User: The target is a DUF4440 domain-containing protein from Bacillales.

Target sequence: MNFERTHDAFIKDWQEAMHSGDTTKLENMTDDYTVVFYDENVLEPATFTKAEAIAGMRSSAADLKGMKKRFDDRVISMKTETRAVVFYRMHIIHEGRSLAELFTIEHWTEEEGQWLLAAEIQQRVR

Starting minibinder: GENEALEKVIAFFEKILELDEKGELTKEKVLEIVKDALEFLEENREKFAPDIYENIRSFLEHLKTLGTVQIVALVKRYVRFLRRRIAAS

Folding the sequences together gives this model.
Amino acid sequence: MNFERTHDAFIKDWQEAMHSGDTTKLENMTDDYTVVFYDENVLEPATFTKAEAIAGMRSSAADLKGMKKRFDDRVISMKTETRAVVFYRMHIIHEGRSLAELFTIEHWTEEEGQWLLAAEIQQRVR
Amino acid sequence: GENEALEKVIAFFEKILELDEKGELTKEKVLEIVKDALEFLEENREKFAPDIYENIRSFLEHLKTLGTVQIVALVKRYVRFLRRRIAAS
């Protein structure tokens, strides 16, 4: 399956998770997966290990259930046949209003025929 | 003055961290604390320099759109930031 189709499914799975509260389909990460989260009000970014990032993903879907994620201006850059970088602007939408906007960079790697999230950087911009 | 008001702001964030440590934190409790903290901030606006007032207000608003795991991680860092401001005065 080409990577663009894989990432389309990932976005769809997020939409479903925001409705159901279940992030199981999204939890395909490398063993050393990390997330870095920047907020302009906090000088030190928050960093999350794989286990913490999974807990954060579950917390986001559960605590914001019923809100929507809108993924804008996506750019996919294939670095090799097995490595991709994705950039997008993600909005948290509630009742038709954007309550938050995060710039997101994802690093993906293919291992044994399966694409896995390898790293993520998020920057809150609104 | 400002330092006394900042100690009160820290107390709101410490309540979030205490609830988390006890396994009792929920998003609803965060929202209640954020509401109370925003009310305190507005009622005491004149005690804060404008830049710190706006920084605190913005941070509190940001918590409304995050899950509790991210909230705890950010709040820990933010409390350190506020304590450094108090210590530097």

Expert: Nothing here has been made or tested, so all structures and binding effects are predictions.

User: Gln70, in the binder's fourth helix, grazes target Phe48. Should Q70R be considered a gain-of-binding variant?

Expert: No, predicted binding falls sharply. The variant finds no reliable pose, so contacts cannot explain the loss. The starting design remains the running best.

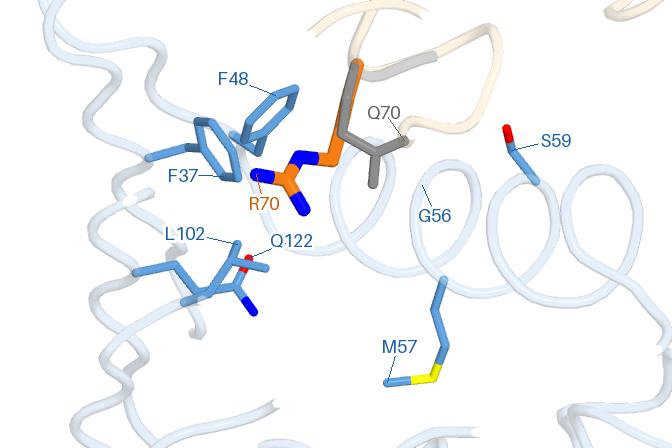
Q70R overlaid on the earlier pose near target Phe37, Phe48 and Gln122, with the old side chain gray, the new orange and target residues blue. Throughout, dashed lines are the polar contacts of just the one model drawn; some don't hold up in repeat predictions, and the text doesn't count them.

User: Lys27, in the binder's second helix, rests against target Asp63. Would K27R be an affinity-maturing replacement?

Expert: No, it erodes predicted affinity. Arginine keeps the charge and the contact, while binder Arg77 leaves target Val42. The cause is unclear.

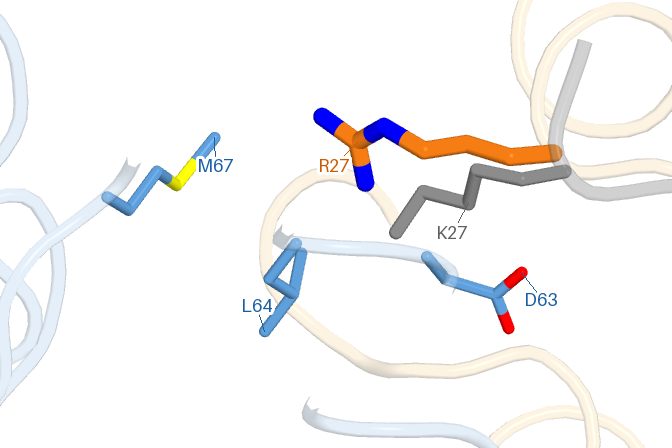
K27R beside target Asp63, Leu64 and Met67.

User: Binder Arg77, in helix four, lies against target Val42, Glu44 and Ala46 and hydrogen-bonds to Pro45's backbone. State whether R77M, paired with a replacement of Phe48-grazing Gln70 as Q70N+R77M, is favourable.

Expert: Strongly unfavourable in the prediction, with no dependable pose. Methionine cannot donate arginine's hydrogen bond, which may matter, but neither replacement is isolated.

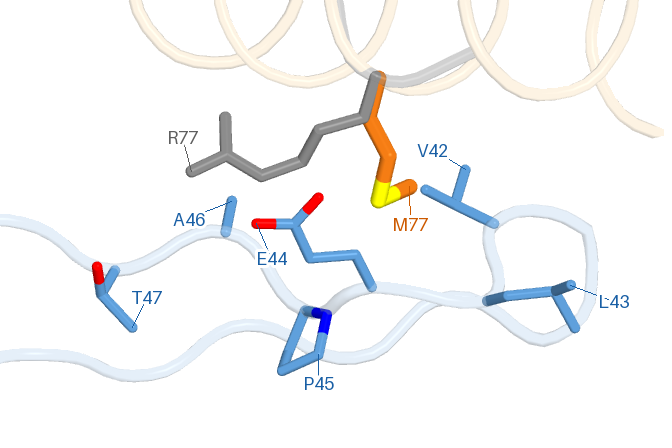
R77M overlaid on the earlier pose near target Val42, Glu44 and Pro45.

User: Leu66, in the binder loop before helix four, sits on target Phe37, while Gln70 skims target Phe48. Should L66R+Q70R be avoided?

Expert: Yes, predicted binding drops steeply. Binder Arg70 leans on Phe48, but Arg66 loses Phe37 and only brushes target Leu64, Leu102 and Gln122. Binder Ser58 and Phe59 also release target Asn41. A charge may suit Leu66's greasy surroundings poorly.

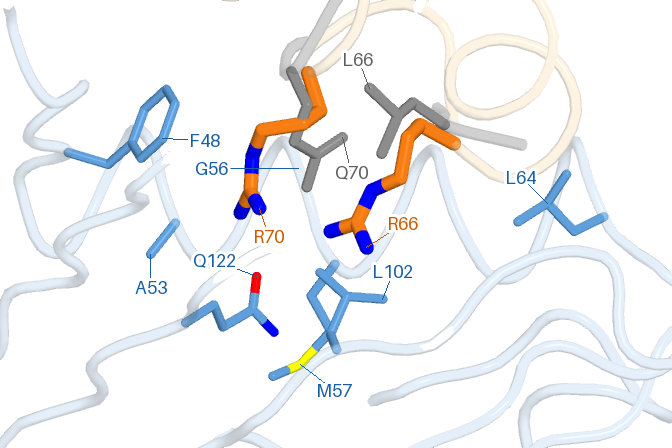
L66R+Q70R with target Phe48, Leu64, Leu102 and Gln122.

User: In binder helix four, Val69 nestles against the target helix at Ala55, Gly56 and Ser59, and Phe81 touches target Leu43. Is V69M+F81I likely to hurt the interaction?

Expert: Yes, it is predicted to hurt badly. Binder Met69 loses Ser59, including a backbone hydrogen bond, and Ile81 moves to target Val42. Methionine may be too long for this close fit, though either replacement could be responsible.

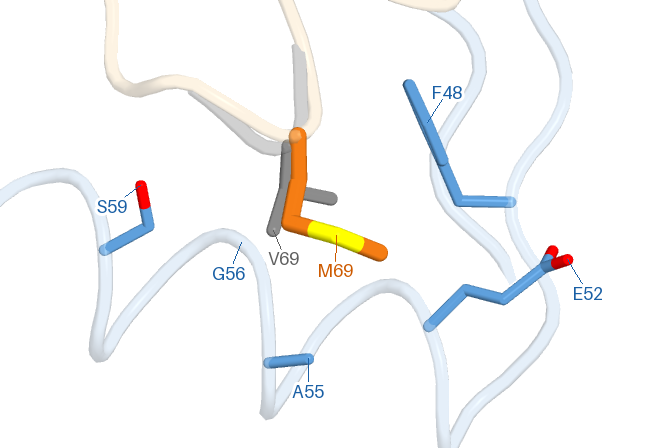
V69M against target Ala55, Gly56 and Ser59.

User: In binder helix three, Phe59 contacts target Asn41 and Val42, while Thr65 contacts target Leu99 and Ala100 and hydrogen-bonds to Arg124. Does F59L+T65I gain binding?

Expert: No, the predicted loss is large. Binder Leu59 gives up Val42, and Ile65 adds target Ile92 but has no hydroxyl for Arg124. Extra hydrophobic contact apparently cannot cover those losses.

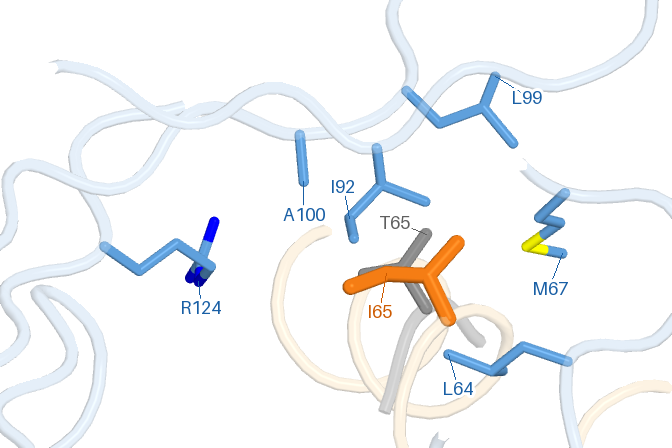
T65I among target Ile92, Leu99, Ala100 and Arg124.

User: Binder loop residue Gly67 lightly touches target Ser59, Ser60 and Asp63. Would G67R mature affinity?

Expert: No, predicted affinity collapses, and no convincing pose emerges. The turn may need glycine's small size or backbone freedom so near the target helix.

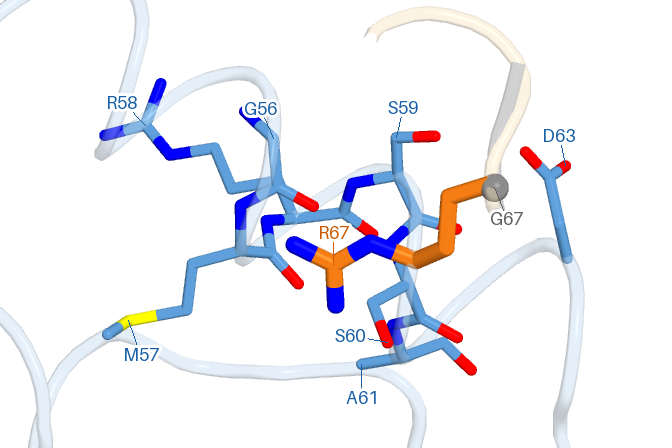
G67R overlaid on the earlier pose near target Ser59, Ser60 and Asp63.

User: Binder Gly67 skirts that helix, and Val69 fits against its Ala55, Gly56 and Ser59. State whether G67P+V69A is favourable.

Expert: Very unfavourable by prediction, without a trustworthy pose. Proline restricts the backbone and alanine offers less packing surface, so either could contribute.

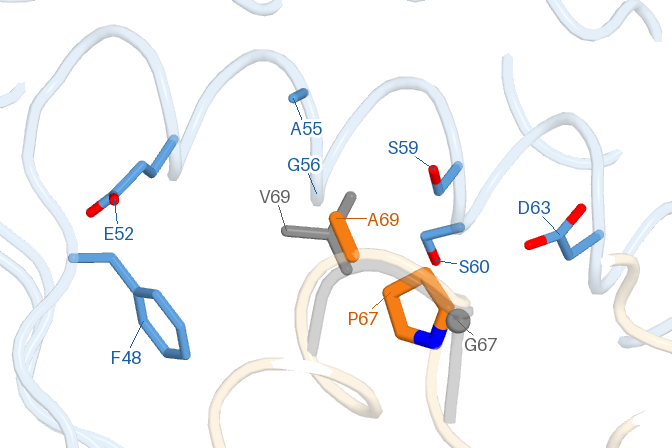
G67P+V69A near target Ala55, Gly56, Ser59 and Asp63.

User: Binder Phe59 covers target Asn41 and Val42, and Val69 meets target Ala55, Gly56 and Ser59. Should F59Y+V69K be avoided?

Expert: Yes, computed binding drops heavily. The pose shifts, binder Tyr59 only grazes target Asp39, and Lys69 makes no lasting contact. Binder Ser58 and His62 lose their hydrogen bonds to target Asn41. A long, charged residue plausibly fits Val69's snug site badly.

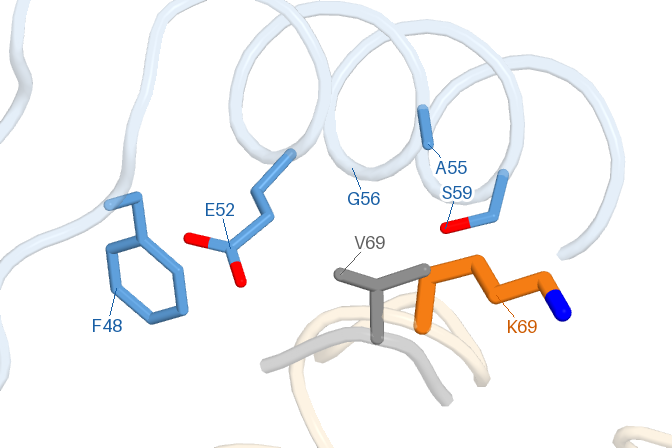
V69K near target Ala55, Gly56 and Ser59.

User: Binder Thr65 touches target Leu99 and Ala100 and bonds to Arg124, and Leu66 rests on target Phe37. Is T65V+L66Q likely to hurt?

Expert: Yes, predicted binding weakens. Binder Val65 touches target Ile92 and Leu99 but loses the hydrogen bond, while Gln66 merely brushes Phe37. Binder His62 also loses its bonds to target Asp39 and Asn41. Both positions may prefer their former polarity.

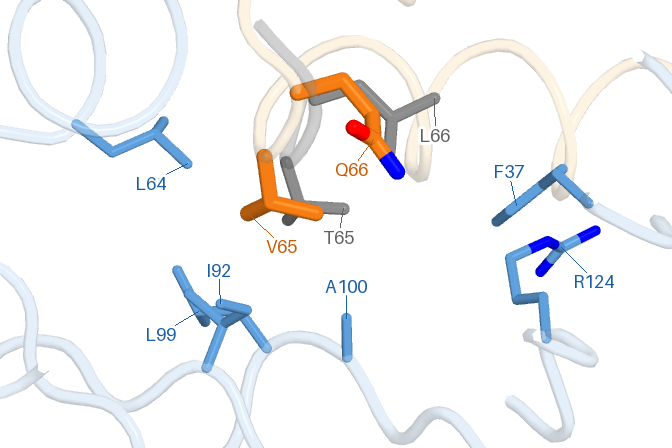
T65V+L66Q with target Phe37, Ile92, Leu99 and Arg124.

User: Binder Leu66 lies on target Phe37. Is L66S a gain-of-binding variant?

Expert: No, it is predicted to bind far more weakly. Serine leaves Phe37 and only skims target Leu64, probably being too short and polar to cover the ring.

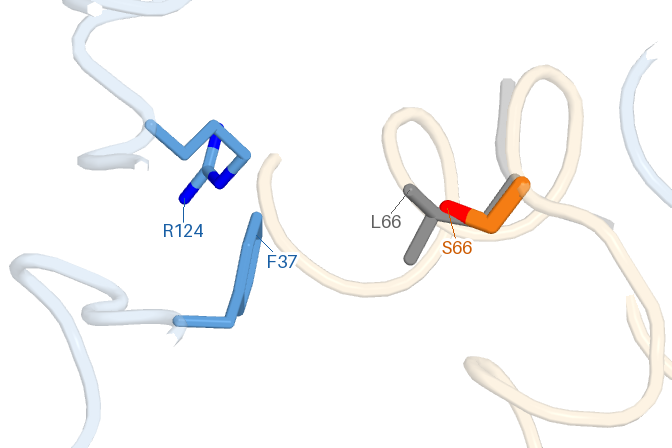
L66S near target Phe37 and Arg124.

User: At that same Leu66 contact with target Phe37, would L66I mature affinity?

Expert: No, predicted affinity erodes severely, with no reliable pose. Isoleucine is just as hydrophobic, so its branch next to the backbone may be what this loop cannot accommodate.

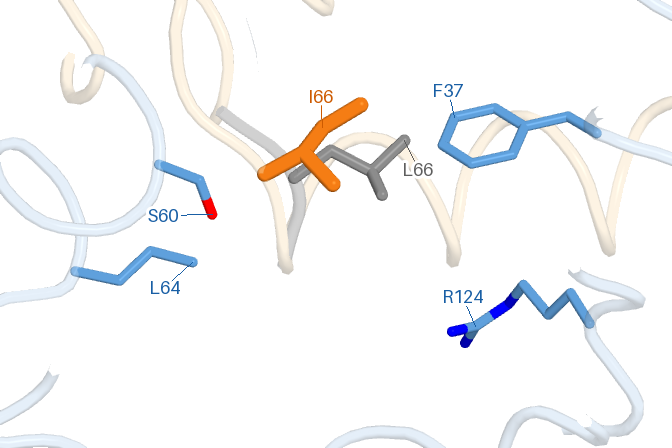
L66I near target Phe37, Ser60 and Leu64.

User: Binder Arg77 spans target Val42, Glu44 and Ala46 and bonds to Pro45's backbone. State whether R77N is favourable.

Expert: Highly unfavourable, as modelled. Asparagine makes only a hydrogen bond to the backbone of target Glu44. It seems too short to reproduce arginine's packing.

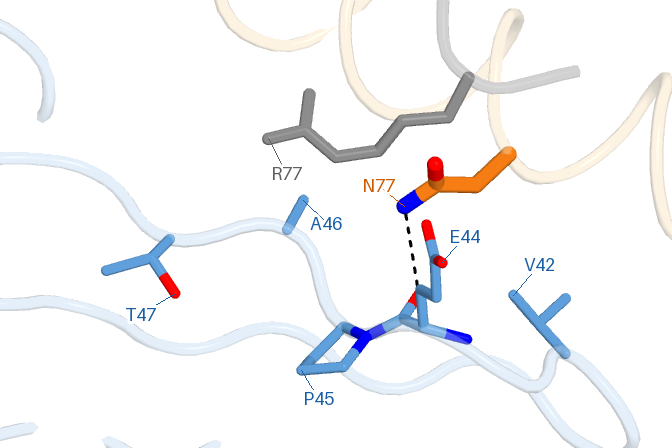
R77N beside target Val42, Glu44, Pro45 and Ala46.

User: Given those Arg77 contacts along target Val42 to Ala46, should R77K be avoided?

Expert: Yes, predicted binding drops sharply. Lysine keeps the packing and forms a salt bridge with target Glu44, but misses Pro45's backbone. The pose shifts, and binder Asn55, Ser58 and Phe59 leave target Asn41. Arginine's guanidinium group seems to provide more than charge.

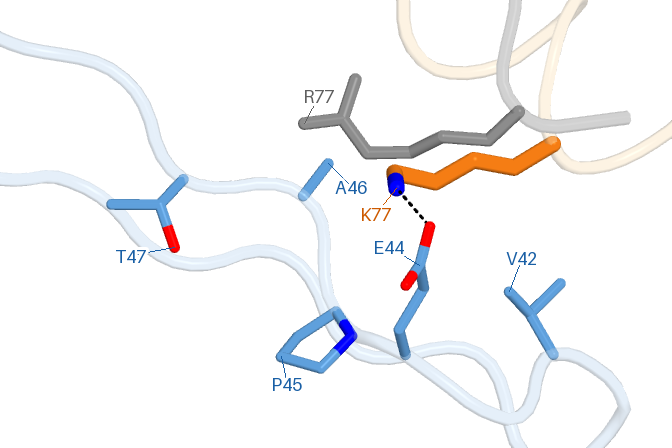
R77K beside target Val42, Glu44, Pro45 and Ala46.

User: Asn55, in binder helix three, touches target Asn41. Is N55I likely to hurt?

Expert: Yes, greatly, according to the prediction, which yields no credible pose. This polar loop residue may need a polar neighbour. The running best is still the starting design.

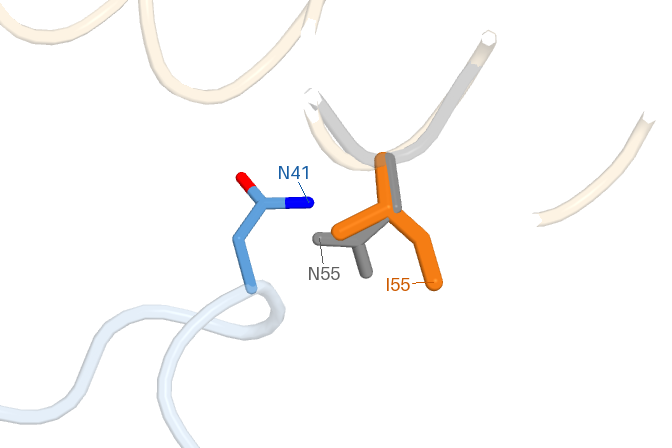
N55I overlaid on the earlier pose beside target Asn41.

User: Phe81, in binder helix four, leans on target Leu43. Is F81K a gain-of-binding variant?

Expert: Yes, it gains predicted binding and becomes the running best. Lysine trades Leu43 for a hydrogen bond to target Asn41's backbone. Binder Asn55 now bonds to Asn41 too, and Arg77 forms a salt bridge with target Glu44. A flexible, positive donor probably suits this acidic loop better than a ring does.

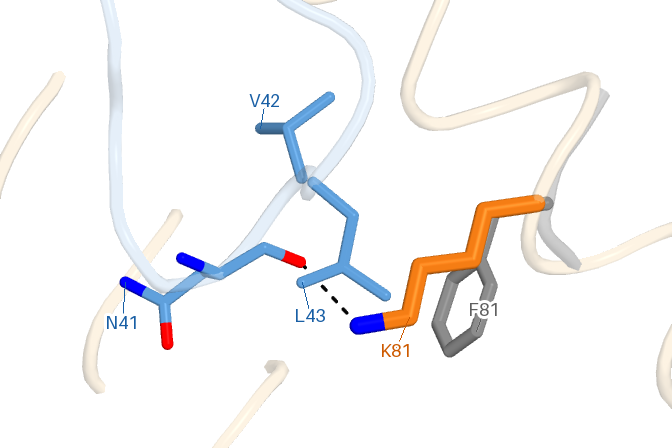
F81K beside target Asn41, Val42 and Leu43.

User: With F81K in place, binder Leu66 sits on target Phe37, and Gln70 grazes target Phe37, Phe48 and Gln122. Would L66M+Q70R mature affinity?

Expert: Yes, predicted affinity improves, and both replacements join the running best. Binder Met66 keeps Phe37, while Arg70 lies against that ring and hydrogen-bonds to Gln122, although binder Arg77 loses its salt bridge. Flexible methionine may make room for arginine. Q70R alone fares badly in the starting design, so its effect seems to depend on context, but neither replacement can take sole credit.

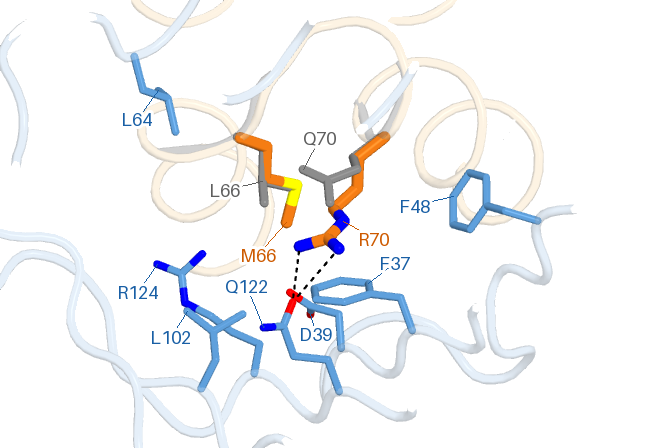
L66M+Q70R with target Phe37, Phe48 and Gln122.

User: Which design is best overall?

Expert: The one carrying L66M+Q70R+F81K, which has a confidently modelled interface and is predicted to bind far better than the start.

Its sequence: GENEALEKVIAFFEKILELDEKGELTKEKVLEIVKDALEFLEENREKFAPDIYENIRSFLEHLKTMGTVRIVALVKRYVRKLRRRIAAS

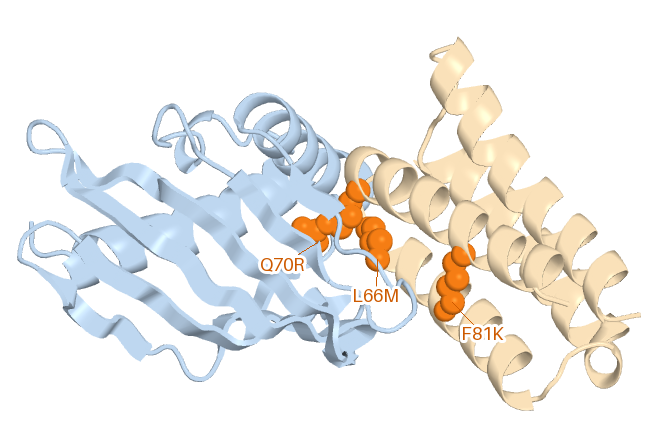
The final complex, with the target pale blue, the binder pale orange and the replaced side chains as orange spheres.

User: What does this target want from a binder?

Expert: The predictions favour polar partners for the target loop from Asp39 to Pro45: binder Asn55, Ser58, His62 and Lys81 around Asn41, Arg77 reaching Pro45's backbone, and Arg80 pairing with Glu44. Target Phe37 favours a hydrophobic residue at binder position 66 with no branch beside the backbone, and Arg70 works alongside Met66 and Lys81.

Against the target helix, they favour Gly67, compact Val69 and Lys27, with binder Thr68 bonding to target Ser59 and Asp63. Binder Phe59 and Thr65 also seem worth keeping, though they, like Val69, are only replaced in pairs.

They disfavour bulk at binder position 67, polar residues at 66 and isoleucine at 55. Even conservative replacements such as K27R, L66I and R77K lower predicted binding, so shape appears to matter as much as charge or hydrophobicity.